A tyrosine sat on a helix of our target, the Lsr2 protein from Streptosporangiaceae, flanked by two tryptophans and surrounded by charged side chains. Against this surface we had a helical minibinder of 84 residues.

The target sequence: MSHNHDVVGYAEIIDRARDEFEAEFPMSTVRNWEKYRRAWVAKGSPARSGLRPRETPMPEPVATVNGTPAWCWQKVREWLLHSQRVEQPSTDGSPE

The starting binder: SKEEIKEELKKFYNQLKTLLKEFKDSKGDKKKRKRAKRYLEDLLIPFKFILDSYVEKYGVEGDEEIREYYDLYKYILNILEKDD

Modelled complex:
Amino acid sequence: MSHNHDVVGYAEIIDRARDEFEAEFPMSTVRNWEKYRRAWVAKGSPARSGLRPRETPMPEPVATVNGTPAWCWQKVREWLLHSQRVEQPSTDGSPE
Amino acid sequence: SKEEIKEELKKFYNQLKTLLKEFKDSKGDKKKRKRAKRYLEDLLIPFKFILDSYVEKYGVEGDEEIREYYDLYKYILNILEKDD
């Protein structure tokens, strides 16, 4: 599995969440997700067992581009769904 | 450092106050209110985590700012629980 095919920064995360999930996230929100992850790492990356879904930090970045973190979109997408920040679009043929 | 973490907490505190105002101003618009509620909930998690971590490491003796941060946290939770 290669993650290099679809690498995203903050702005792309916002665009992808809007495009796929109709979810609007301000830049400050997305930056705060990364701040939370950094704080989690700073505390020694405590075990994630027992966390409520919304309490899970976003995934580790796969790269840093010009001093800005970059992620595998697929991992961020899965995290958005698992952490209940977005809902899966309907798949039952219903247009919503 | 202690001061850097406290500065970060103040930034979260100010963002929470802005989002709380937006949540209150969204009354009567179900879409906006649901979105603002999600933003508040989303920010409360790192705020509480970092705040608890600060207190665990540095204590709170006589620190009015830390008390105010916990007061805001509790206030927002109460407002969100009462919201339909």

All the structures were predictions, and every change in binding was calculated from them, never measured.

That tyrosine was the target's Y36. The binder's second helix laid I45, P46 and F49 against it, while its first helix reached the target's N32 and K35. A script chose the binder mutations, and each mutant was compared with the working design, the best up to that point.

We began with R38A/Y39H/I45G/F49N, which ranked far worse. No reliable pose emerged, so only the old contacts could guide us. The binder's F49 had rested on the target's Y36, A39, W40 and K43, and its I45 on Y36, R54 and E55. Asparagine and glycine probably left too little nonpolar surface there, though the other mutations may have contributed.

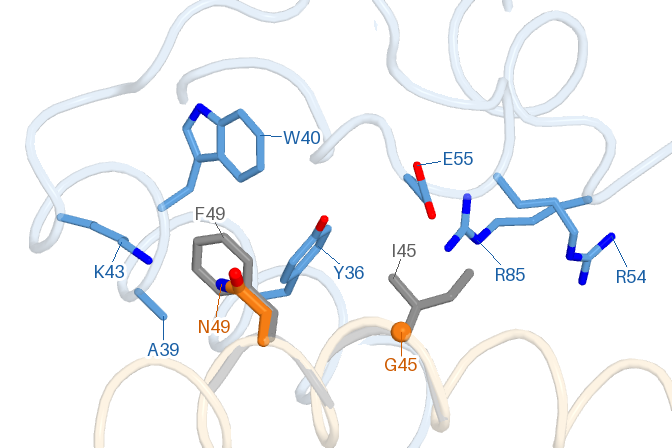
F49N and I45G, overlaid on the earlier pose near target Y36, W40 and R54, with old side chains gray, new ones orange and target residues blue. Throughout, dashed lines are the polar contacts of just the one model drawn; the description keeps to bonds found in a majority of the models.

Y39I/L43N/P46E/F49D was predicted to be strongly deleterious, again without a dependable complex. It put acids at two positions that had touched the target's Y36, and a polar amide where leucine had met the target's N32. Burying a carboxylate against aromatic rings is usually costly, a plausible part of the loss.

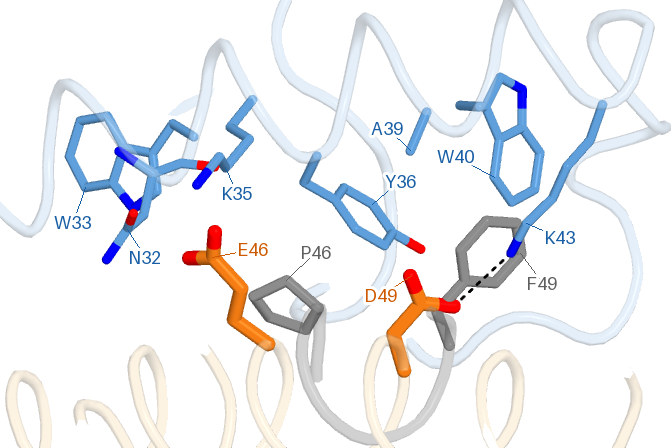
F49D and P46E beside the target's Y36, A39, W40 and K43.

With R35G/F49M, predicted affinity was much lower, and the binder could not be placed with confidence. Its R35 had made no lasting contact, but glycine can destabilize a helix. Methionine kept position 49 nonpolar, yet its flexible chain may have fitted poorly against the target's Y36 and W40.

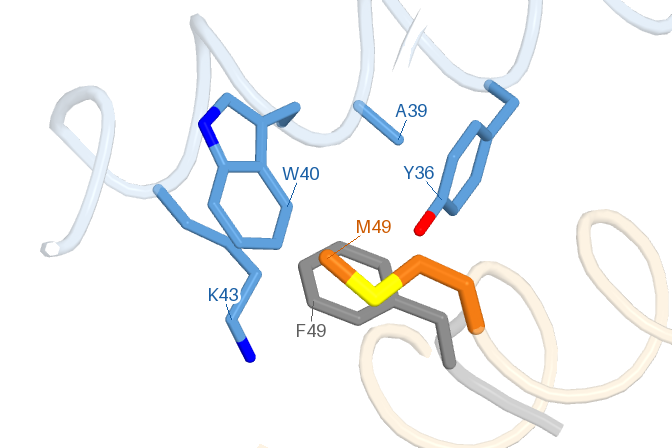
F49M among the target's Y36, A39, W40 and K43.

Y39P/F49Y/E56S ranked far worse, with no trustworthy pose. The binder's Y39 had hydrogen-bonded to the backbone of target E24, and its E56 had paired with target K43. Neither replacement could do the same job, and proline tends to disrupt helices, so we could not single out the added hydroxyl at 49.

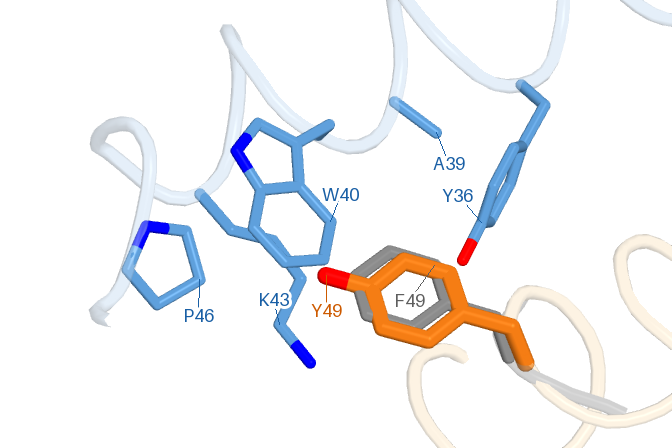
F49Y near the target's Y36, W40 and K43.

Predicted affinity for R35V/D42N/L43M/F49V was far lower, and its placement uncertain. The binder's D42 had formed a hydrogen bond with target W33 and a salt bridge with target R85. Asparagine kept the shape without the charge, while valine at 49 may have been too short to cover the aromatic patch.

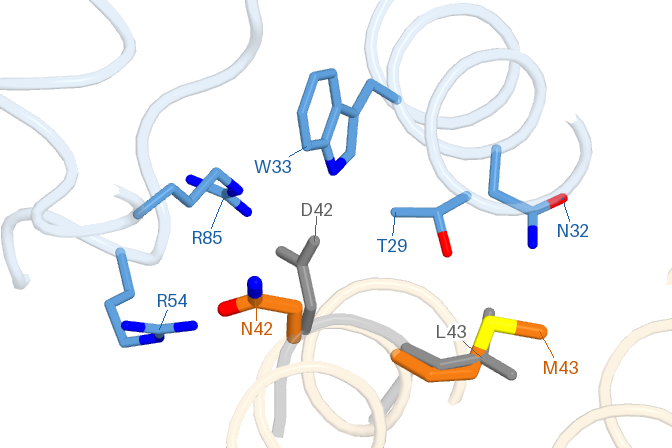
D42N and L43M, overlaid on the earlier pose near target N32, W33 and R85.

F12Q/D42S/E56K was predicted to be highly deleterious and gave no credible pose. It removed a ring that had lain against the target's N32 and K35, along with the acids paired with its R85 and K43. Lysine at 56 might also have repelled that K43.

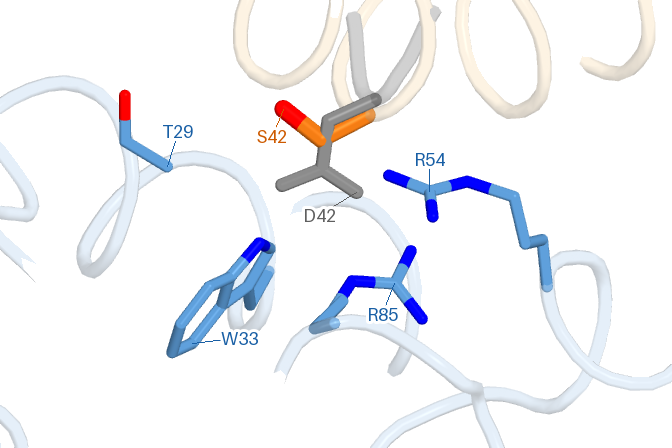
D42S, overlaid on the earlier pose near target T29, W33 and R85.

E8Q/F12K/L43Y ranked much worse, leaving no convincing complex to inspect. The binder's E8 had formed a salt bridge with target K35. Neutralizing it and adding a lysine nearby could have turned attraction into repulsion, and tyrosine at 43 may have crowded the target's N32.

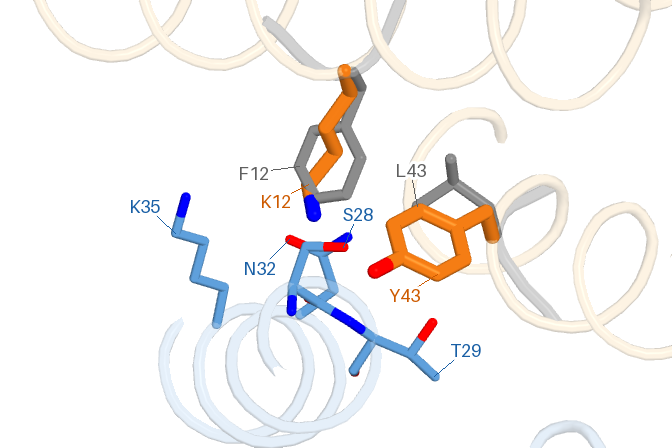
F12K and L43Y, overlaid on the earlier pose near target T29, N32 and K35.

For R35S/Y39W/I45M, predicted affinity was much lower, and the pose was unresolved. Tryptophan at 39 remained aromatic but lacked the hydroxyl suited to the backbone of target E24. Methionine replaced a branched side chain against the target's Y36, R54 and E55, and we could not separate these effects.

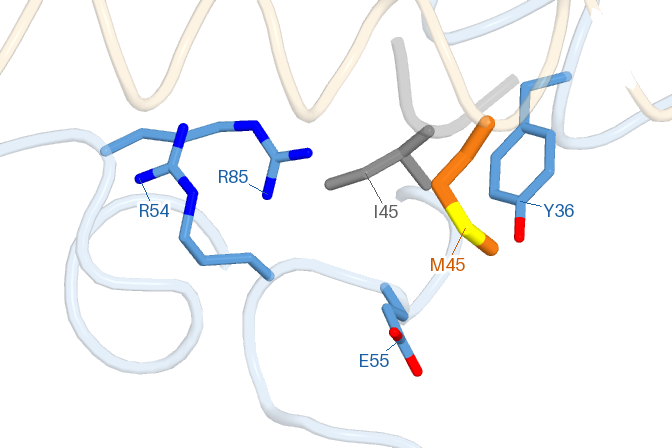
I45M beside the target's Y36, R54 and E55.

F12L/P46A/D84Q ranked better and became the working design. Leucine at 12 only grazed the target's N32 and K35, alanine at 46 kept the contact with Y36, and position 84 stayed clear of the target. Elsewhere, the binder's R38 gained a backbone hydrogen bond with target R54 and a salt bridge with E87, while its E41 paired with R54. Removing a proline may have let the helix settle, although that mutation was never tested alone.

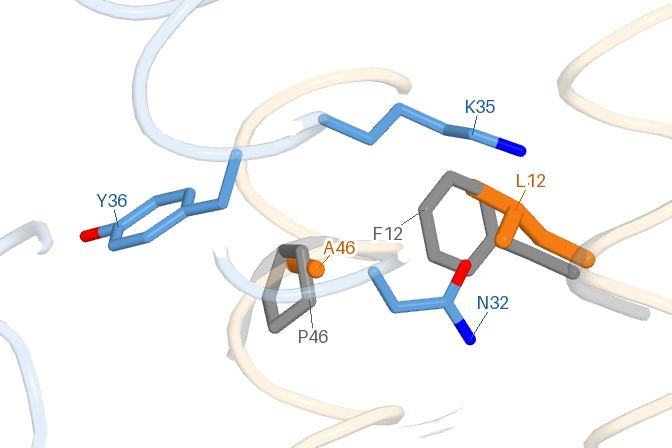
F12L and P46A near the target's N32, K35 and Y36.

L12Q/R38I had higher predicted affinity, and we carried both mutations forward. Glutamine at 12 made no persistent contact, suggesting that the original ring was dispensable. Isoleucine at 38 gave up the salt bridge to target E87 but kept the backbone hydrogen bond, and the binder's D42 now packed against target W33. Perhaps shedding a positive charge near the target's R54 and R85 outweighed the lost ion pair.

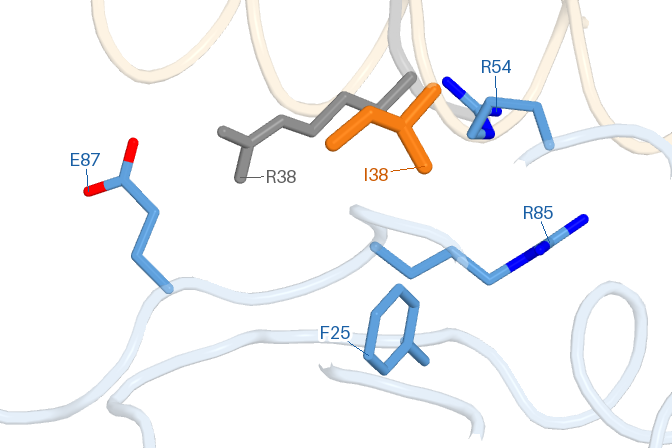
R38I among the target's F25, R54, R85 and E87.

E8I/I45F/A46Y was predicted to be severely deleterious. Isoleucine at 8 lost the salt bridge to target K35. Phenylalanine at 45 left the target's Y36 and lay against R52, R54 and E55, while tyrosine at 46 met K35 and Y36. Despite some new contacts, the binder's D42, L43 and I50 lost packing, as though the larger rings had displaced the helix.

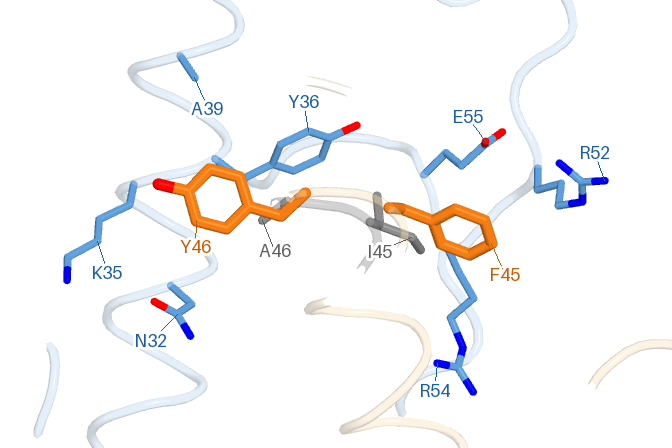
I45F and A46Y near the target's K35, Y36, R52 and R54.

Y39T/L43I/S53E ranked far worse. The binder's Y39 had stretched across the target's E24, F25 and P26, whereas threonine merely brushed P26 and T29 and lost the hydrogen bond. Isoleucine at 43 still met target N32, and glutamate at 53 hardly engaged. The missing tyrosine seemed the likeliest cause, though the binder's K11 also came close to the like-charged target K35.

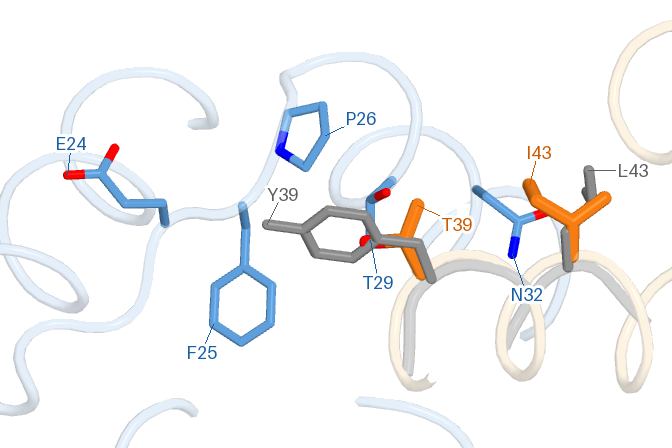
Y39T and L43I beside the target's E24, F25, P26 and N32.

I45Q/F49I/S53L was predicted to be beneficial and became the working design. Isoleucine at 49 retained the phenylalanine's partners, so a ring was not required. Glutamine at 45 kept only the target's Y36. Serine at 53 had scarcely reached the target, but leucine packed against its A39, A42 and K43, and the binder's Y39 gained target T29. This added coverage may have outweighed the packing lost at binder positions 45 and 50 and the backbone hydrogen bond lost at 38.

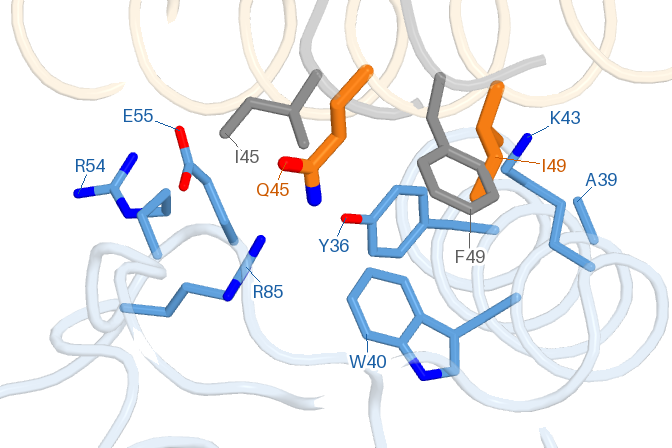
F49I and I45Q near the target's Y36, W40, K43 and R54.

Predicted affinity for E41F/D42E/L53Y/E56G was much lower, with no reliable pose. The mutations removed the acids paired with target R54 and K43 and put a bulky ring where leucine had fitted. Glutamate at 42 preserved the charge, but its extra length may have spoiled the fit to the target's W33 and R85.

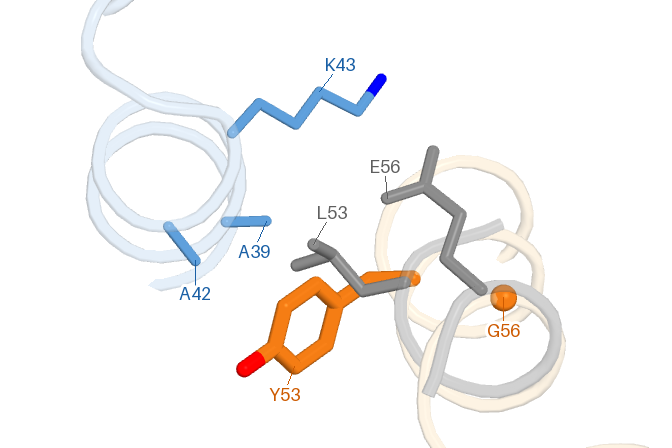
L53Y and E56G beside the target's A39, A42 and K43.

E8M/D42S/I49T/L53K ranked far worse, and no dependable complex formed in the model. It took away the acids facing the target's K35 and R85 and made both 49 and 53 more polar. Lysine at 53 would also have faced target K43, so several liabilities could have acted together.

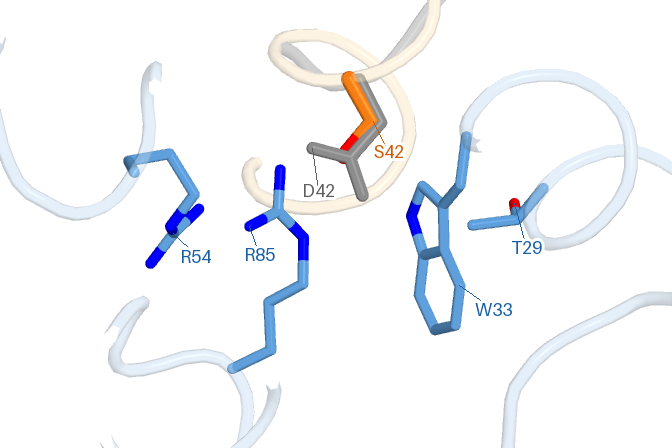
D42S, overlaid on the working design's pose near target T29, W33 and R85.

Q12H/K34R/Q45R was predicted to be strongly deleterious. Histidine at 12 stayed marginal, and arginine at 34 traded a salt bridge with target E87 for packing and a hydrogen bond to the backbone of target Q84. Arginine at 45 added contacts with the target's R54 and E55, including a hydrogen bond, but approached the positive R85, while the binder's A46 lost target Y36. Repulsion may have cost more than the new contacts returned.

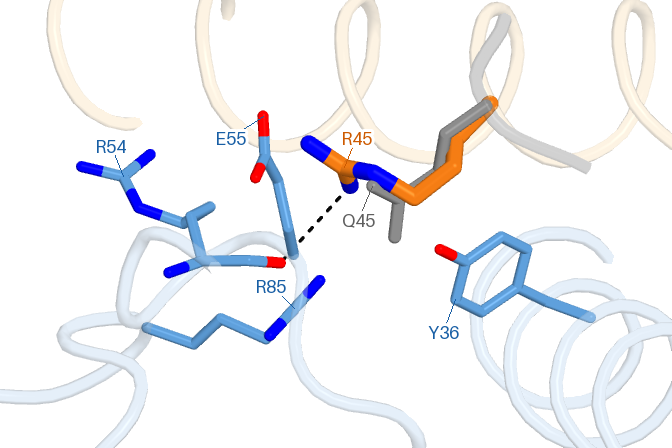
Q45R among the target's Y36, R54, E55 and R85.

With I38V/Y39I, predicted affinity was far lower. Position 38 touched the target only lightly before and after. Isoleucine at 39, however, kept just the target's P26, losing E24, F25, T29 and the hydrogen bond. This was our clearest hint that the tyrosine's reach and hydroxyl mattered.

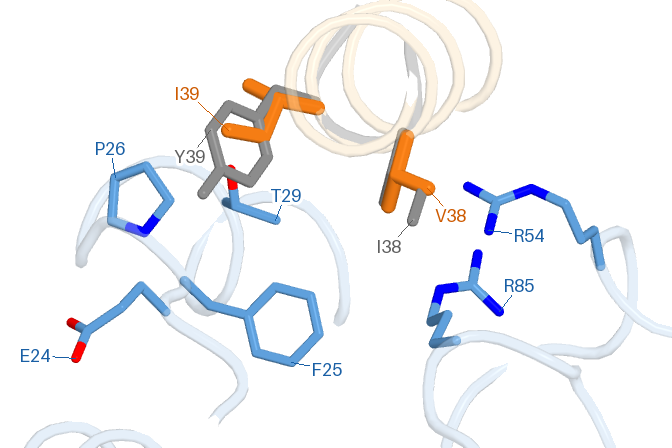
Y39I and I38V near the target's E24, F25, P26 and R54.

R35M/E41F/E61A/K82A ranked better and was adopted as the working design. Arginine at 35 had only skimmed target E24, whereas methionine packed against F25. Phenylalanine at 41 replaced a salt bridge with packing on target R54, whose flat guanidinium can suit a ring; evidently E41F had not been enough by itself to explain its earlier mutant's loss. Neither alanine contacted the target, but the binder's I38 gained target R85 and its E81 paired with target R52. The credit belonged to the combination.

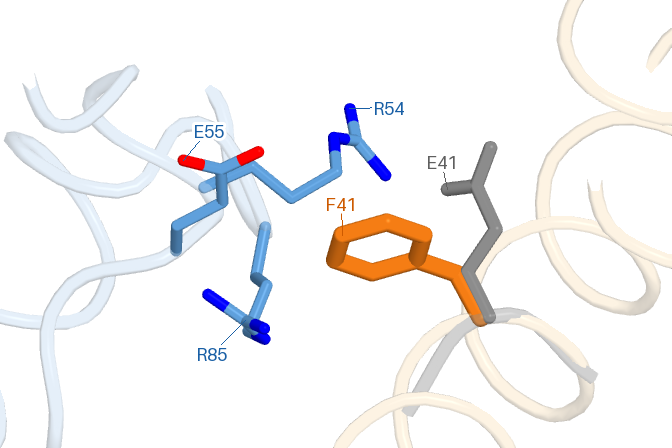
E41F beside the target's R54, E55 and R85.

Q12K/Y39K/Q45L/I50F was predicted to be highly deleterious, without a trustworthy pose. Lysine at 39 removed the ring that had covered the target's E24, F25, P26 and T29, and lysine at 12 added positive charge near its K35. The effects of the changes at 45 and 50 could not be separated from these.

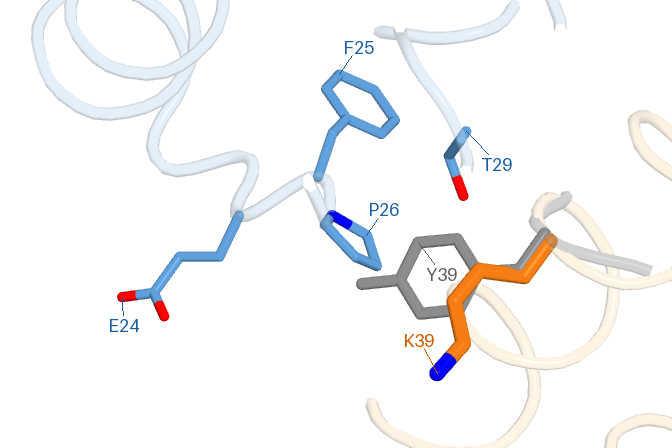
Y39K near the target's E24, F25, P26 and T29.

The best design overall was therefore the one completed by R35M/E41F/E61A/K82A. It ranked far better than the start, with a confidently predicted interface, and also carried F12Q/R38I/I45Q/P46A/F49I/S53L/D84Q.

Its sequence: SKEEIKEELKKQYNQLKTLLKEFKDSKGDKKKRKMAKIYLFDLLQAFKIILDLYVEKYGVAGDEEIREYYDLYKYILNILEADQ

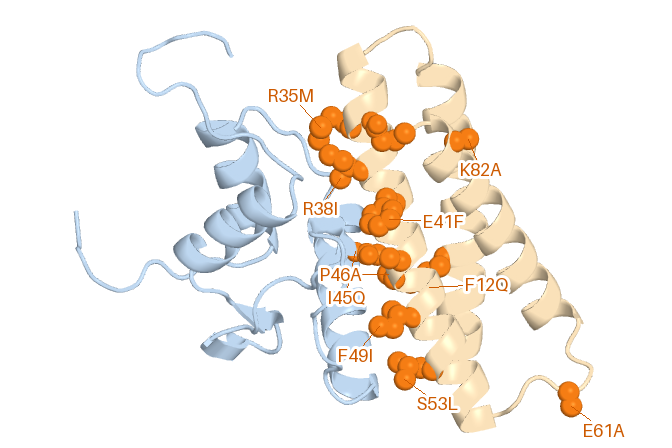
The whole final complex, with the target pale blue, the binder pale orange and side chains that differed from the start as orange spheres.

So what did this target want from a binder? The predictions favored an interface carried by the second helix, with tyrosine at 39 against the target's E24 to T29 stretch and aspartate at 42 meeting its W33 and R85. Every mutant that changed either ranked far worse, although each carried other mutations too.

Around the target's Y36, they favored alanine at binder position 46, glutamine at 45 and isoleucine at 49, with leucines at 43 and 53 covering target N32 and the A39 to K43 patch. Nonpolar side chains at 35, 38 and 41 suited the target's F25, R85 and R54. At the rim, the binder's E8, E56 and E81 met the target's K35, K43 and R52, and its K34 met E87.

The predictions argued against glycine or proline in the binding helix, small or polar side chains at 49, bulky rings together at 45 and 46, and added positive charge facing the target's K35, K43 or R85.